The target is a DUF4265 domain-containing protein, or possibly a single domain of one.

Target sequence: MTDYRQHPSVVAHWHDGAFQPLPEALDAPDTIWFALPPEPDTEQMWEGLRGRVEADGTATVLAVPAFLYDINFGDRVNVMRSAEDAVVATGLDHDASNFTFRIMLKTDDPDAWQPLATELAQLGCILDVMSPRFFAVSCNEALSQVVADKLFTLQNNDELHYETGRTKLPEPKQA

Starting sequence of the 64-residue minibinder: MIDFDELIEKILEDIKEYNGDYSEEEVERLRKLLRILLRRMEENPARNGEDGRGYRIENEDKEL

The site spans target strands bearing R102, M104, F134 and H161 to T164, neighboring loops bearing F67, K106 and R133, and a helix bearing Q145 and F152. The binder presents two helices and a trailing loop. All structures and binding effects are computed rather than measured. Each design is built on, and compared with, the best one so far, termed the parent.

For the binder carrying I2L and D14E, association is predicted to be favored over the starting sequence. Near the N-terminus, L2 forms a backbone hydrogen bond with target K106 and adds contact with target D108 and R133. In helix 1, E14 keeps the aspartate's salt bridge to target R133 and adds hydrogen bonds to that residue's backbone and to target S131, plausibly through its longer reach. Both replacements are carried forward.

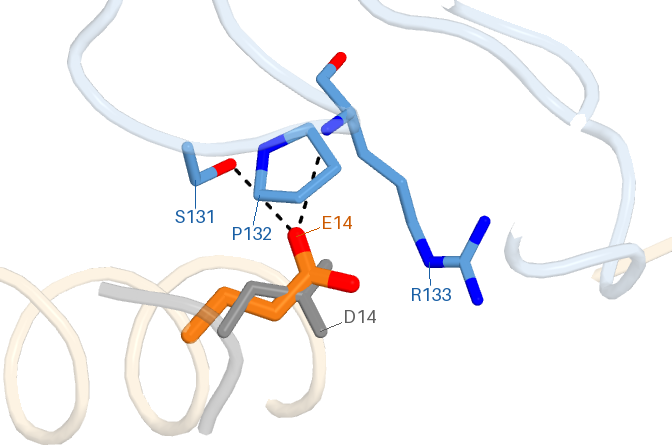
D14E beside target S131, P132 and R133, with the old side chain gray, the new one orange and target residues blue. Each close-up shows one of several predicted models, with close polar atoms joined by dashes; the description keeps to bonds found in a majority of the models.

The sequence containing N19F and N48Q is predicted to bind more tightly. At the end of helix 1, N19 touches target P8 and hydrogen-bonds to the backbone of target M130. F19 gives up that bond but lies against target P8, V10 and M130, a nonpolar patch suited to an aromatic ring. Neither loop residue at 48 makes steady contact, so F19 is the likelier contributor. This design becomes the parent.

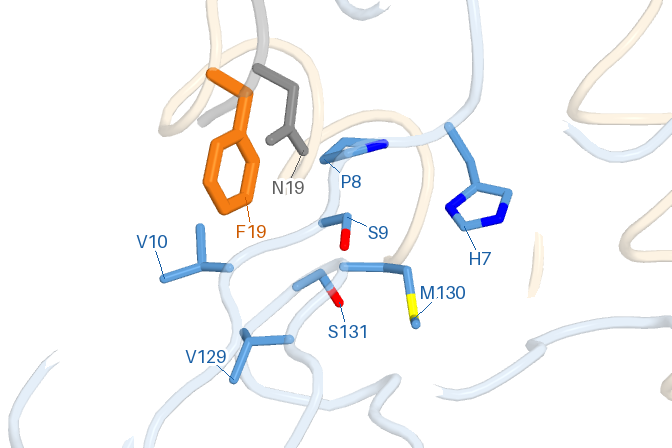
N19F with target H7 to V10 and V129 to S131.

Per the model, M1G with D51K probably does not alter affinity. G1 loses most of the methionine's contact with target K106 and T107, while loop position 51 only grazes the target with either charge. Neither side chain appears to contribute much, and the parent stands.

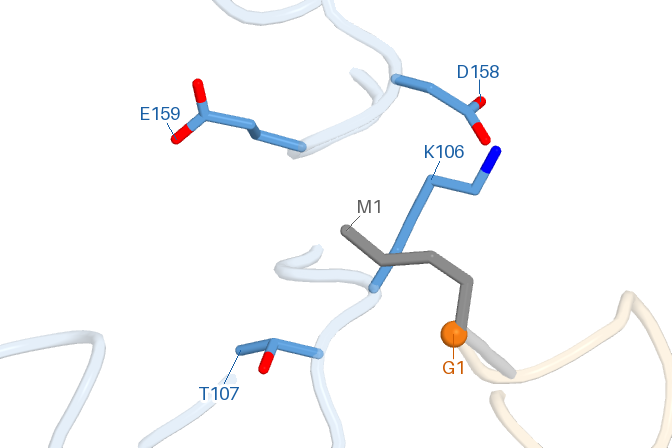
M1G near target K106, T107, D158 and E159.

The L33I/M41Q variant is computed to bind far worse and is dropped. Both positions lie in helix 2. I33 keeps the leucine's contacts with target M45 and F67. M41, however, spans target R102, M104 and H161 to E163, whereas Q41 reaches only E163. A polar amide is probably a poor substitute for a flexible, nonpolar side chain against these strands.

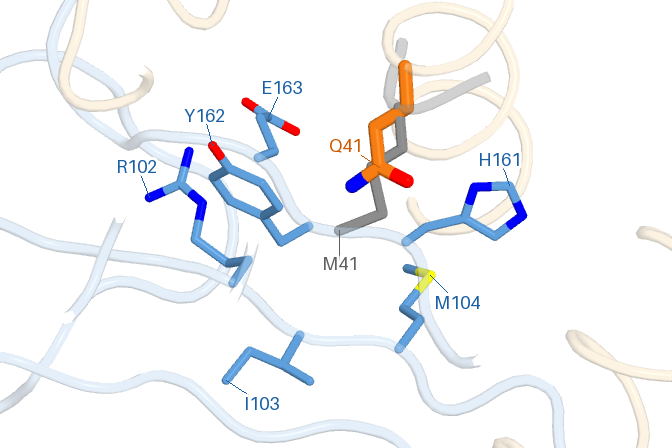
M41Q against target R102 to M104 and H161 to E163.

Where R40L and R53A are made, predicted affinity slips. R40 in helix 2 hydrogen-bonds to target Y69 and the F67 backbone and forms a salt bridge with target E163. Leucine can do none of this and retains only contact with Y69. Loop residue R53 is loosely engaged in this parent, and A53 touches target F99, so the lost R40 bonds offer the clearer explanation.

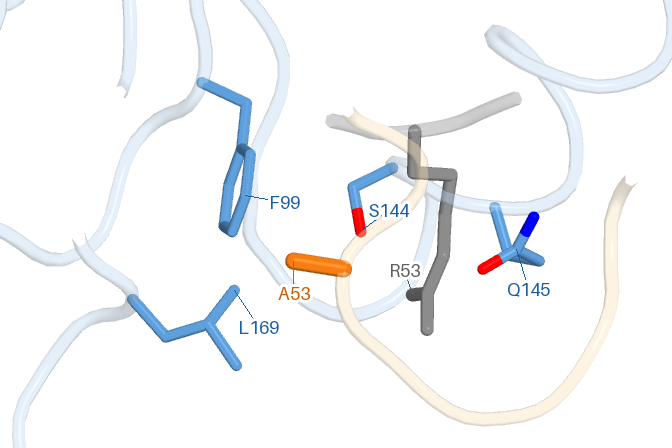
R53A near target F99, S144, Q145 and L169, with the old binder laid onto the new pose.

Applied to the parent, Y18R, G52A and Y55L are predicted to favor binding. In helix 1, R18 gives up the tyrosine's contact with target P132 and only skims the surface. The trailing loop gains: unlike the glycine, A52 nestles against target A148, D149 and F152 and forms a backbone hydrogen bond with target Y162. L55 meets target R166, K168 and L169, where tyrosine had no steady contact. Better seating of the loop plausibly explains the result, and all three replacements are carried forward.

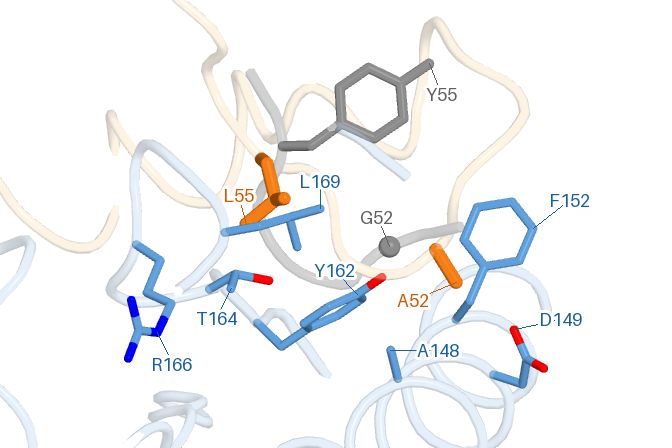
G52A and Y55L with target A148, D149, F152, Y162, T164, R166 and L169.

For the binder carrying L7M and R53N, modelled association is disfavored relative to the parent. M7 in helix 1 stays on target M104 but trades R133 for K106 and H161. In this parent, R53 lies along target F99 and A148 and hydrogen-bonds to target S144, Q145 and T164. The shorter N53 touches only target L169, suggesting that the loop loses an anchor.

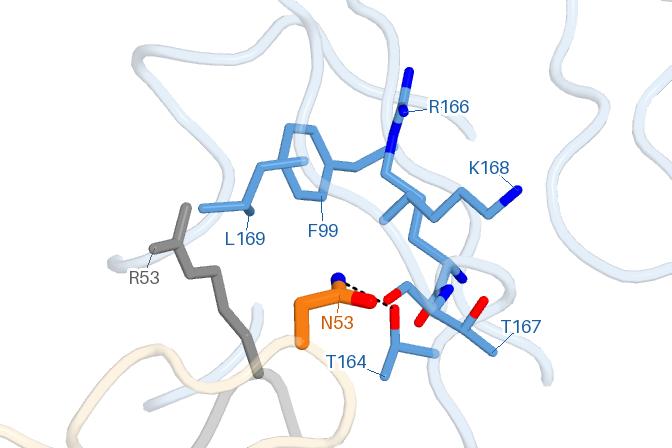
R53N near target F99, T164 and R166 to L169, with the old binder laid onto the new pose.

The sequence containing L7W, L38F and R40Q is expected to bind far more loosely. W7 leaves target M104 for K106 and T107, and F38 in helix 2 keeps target M104 but loses H161. Q40 gives up the arginine's hydrogen bonds and salt bridge, and binder L2 loses its backbone bond to target K106. Both added bulk and lost polar contacts may contribute.

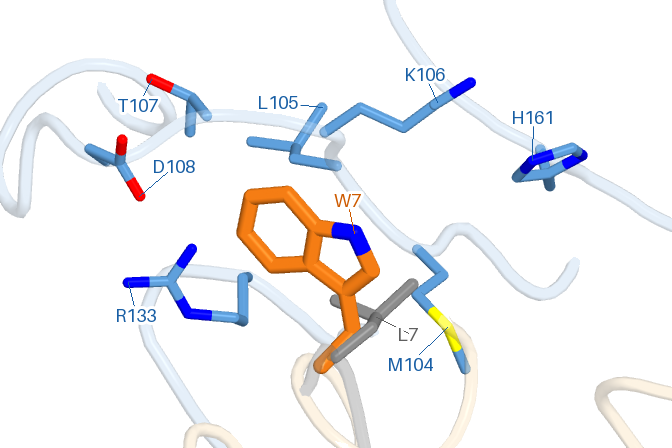
L7W among target M104 to D108, R133 and H161.

Per the model, the combination of L38E, A52K and N59L probably lowers affinity. K52 keeps the alanine's contacts and adds a salt bridge to target D149, while loop position 59 stays clear of the target. E38 retains little of the leucine's contact with target M104 and H161. A carboxylate beside this largely nonpolar surface may cost more than the new salt bridge returns.

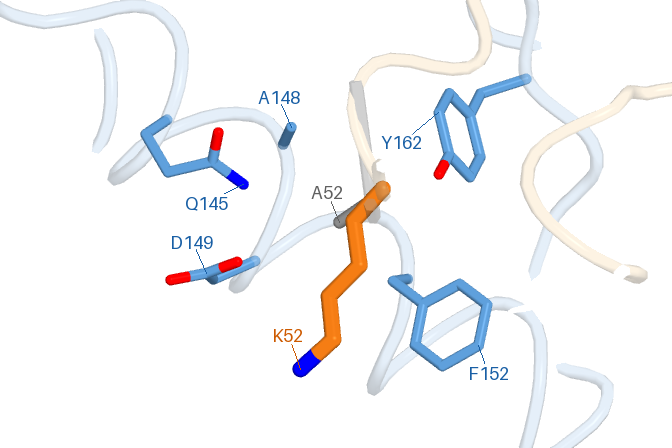
A52K with target Q145, A148, D149, F152 and Y162.

The E14M/L33H/A52V variant is predicted to bind far worse and is not retained. M14 cannot reproduce the glutamate's bonds to target S131 and R133 and touches only P132. H33 remains against target M45 and F67 but brings a polar ring to nonpolar neighbors. V52 preserves the alanine's contacts, making the two helix replacements the likelier causes.

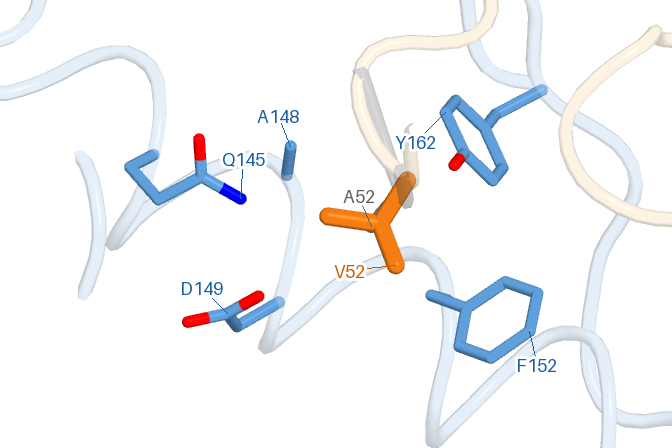
A52V with target Q145, A148, D149, F152 and Y162.

Where I11R and R18Q are made, computed affinity falls sharply. I11 in helix 1 sits against target M104, R133 and F134. R11 loses F134 and places a positive charge near target R133, so repulsion and poorer nonpolar packing probably combine. Position 18 remains peripheral with either residue.

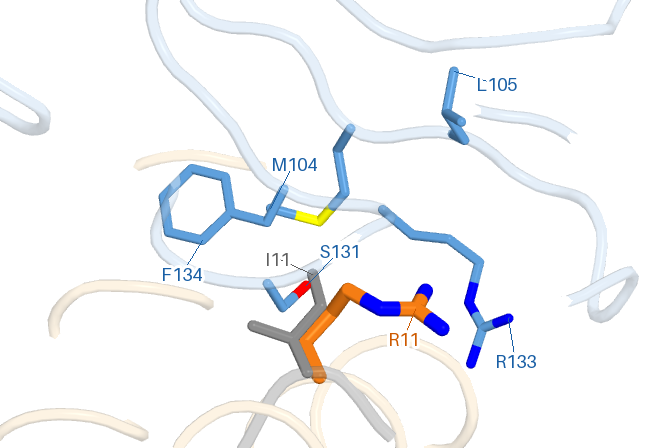
I11R among target M104, L105, S131, R133 and F134.

Applied to the parent, K10R and N59Q are binding-neutral in the model. R10 in helix 1 rests against target R133 much as the lysine does, with no evident penalty for the nearby like charge. Position 59 again makes no steady contact, and the parent is unchanged.

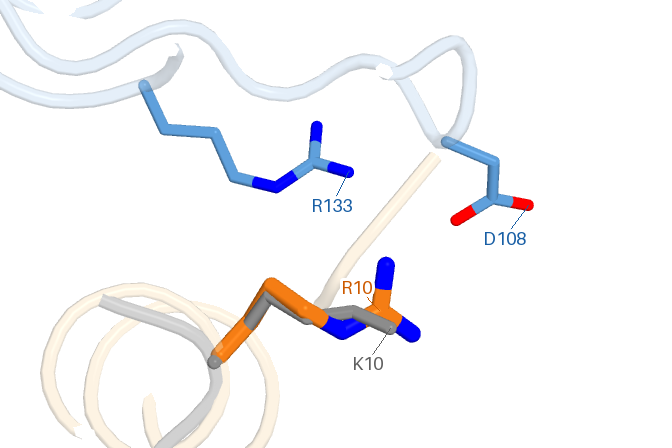
K10R near target D108 and R133.

For the binder carrying M41Q, R47S and E58R, association is predicted to be strongly disfavored. Q41 keeps target H161 to E163 but loses R102 to M104. In the loop, S47 loses the arginine's contact with target Q155 and its hydrogen bond to target H161, while position 58 has almost no contact to lose. This second large decline with Q41 supports a role for the methionine, although neither design isolates it.

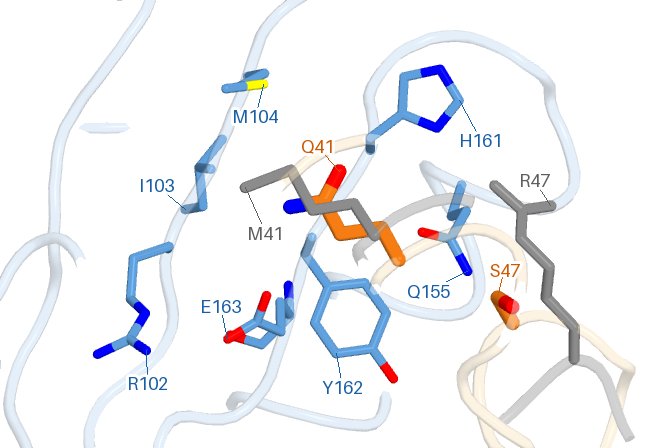
M41Q and R47S with target R102 to M104, Q155 and H161 to E163.

The sequence containing L38N and E42W is modelled to bind more loosely. W42 in helix 2 meets target K106 and H161, where the glutamate only brushed H161. The polar N38 keeps target M104 but loses H161. The added aromatic contact apparently does not make up for replacing the leucine.

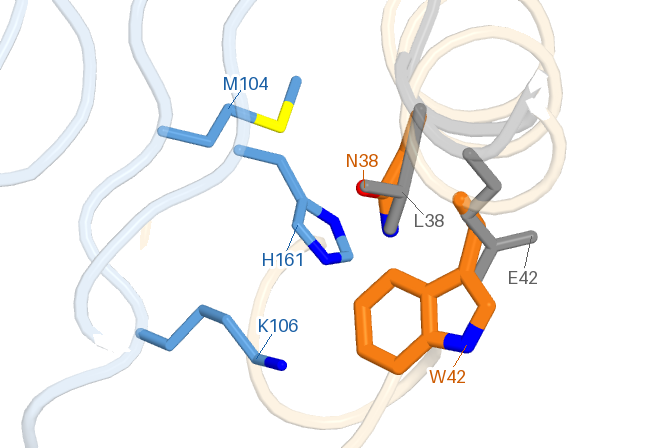
L38N and E42W beside target M104, K106 and H161.

Per the model, L2E with L34Y probably lowers affinity. E2 loses all steady contact, including the backbone bond to target K106, perhaps because a carboxylate is unwelcome near target D108. Y34 in helix 2 keeps the leucine's contacts with target F67 and F134 and adds M104. The released N-terminus is the more visible loss, though the larger ring may also fit poorly.

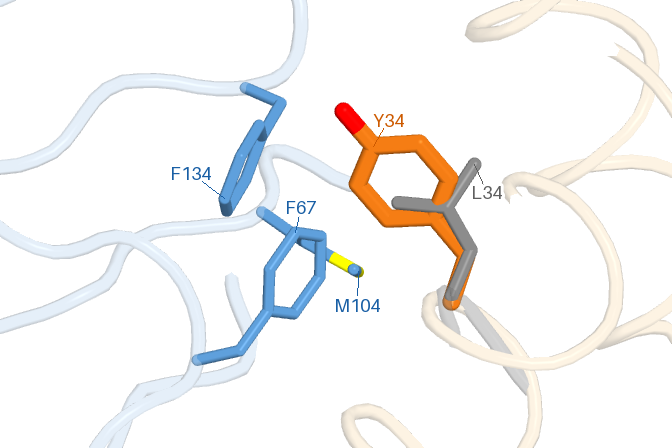
L34Y against target F67, M104 and F134.

The E14D/L37A/L38F variant is expected to bind worse and is dropped. D14 keeps the bond to target S131 and the R133 salt bridge but loses the bond to the R133 backbone. L37 in helix 2 contacts target F67, R102, M104, F134 and E163, whereas A37 reaches only F67, probably leaving a central gap. F38 keeps both of the leucine's partners here.

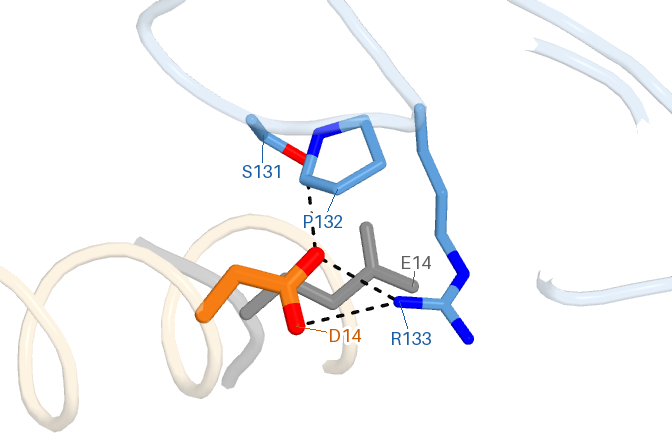
E14D beside target S131, P132 and R133.

The best design overall carries I2L, D14E, Y18R, N19F, N48Q, G52A and Y55L. Its interface is confidently modelled, and it is predicted to bind far better than the starting sequence.

Final sequence: MLDFDELIEKILEEIKERFGDYSEEEVERLRKLLRILLRRMEENPARQGEDARGLRIENEDKEL

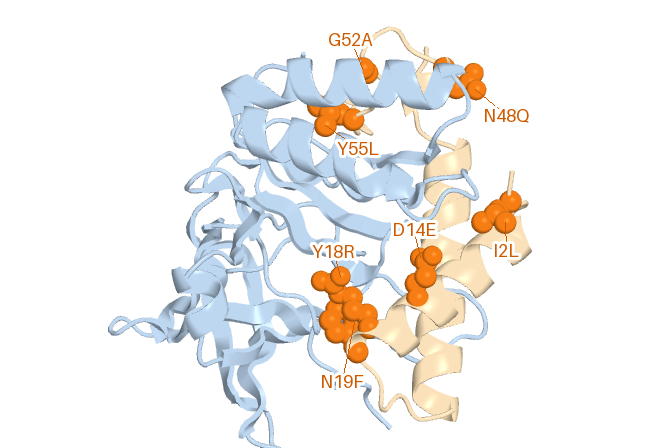
The final complex, with the target pale blue, the binder pale orange and side chains that differ from the start as orange spheres.

Because replacements were made in groups, preferences at single positions are inferences. The predictions favor a nonpolar core in which binder I11, L34, L37, L38 and M41 cover target F67, M104, F134 and H161. Around it, they favor a glutamate at 14 for target S131 and R133, and long arginines at 40, for target Y69 and E163, and at 53, for target S144 and Q145. At the edges, the favored design has leucine at 2 near target K106, an aromatic ring at 19 on target P8 and M130, alanine at 52 against target F152, and leucine at 55 near target L169. Binder positions 1, 10, 51 and 59 appear tolerant of the changes tried. The predictions argue against polar or charged residues at 11, 38 and 41, a smaller side chain at 37, an acid at 2, and replacements that forfeit the hydrogen bonds at 14, 40 and 53.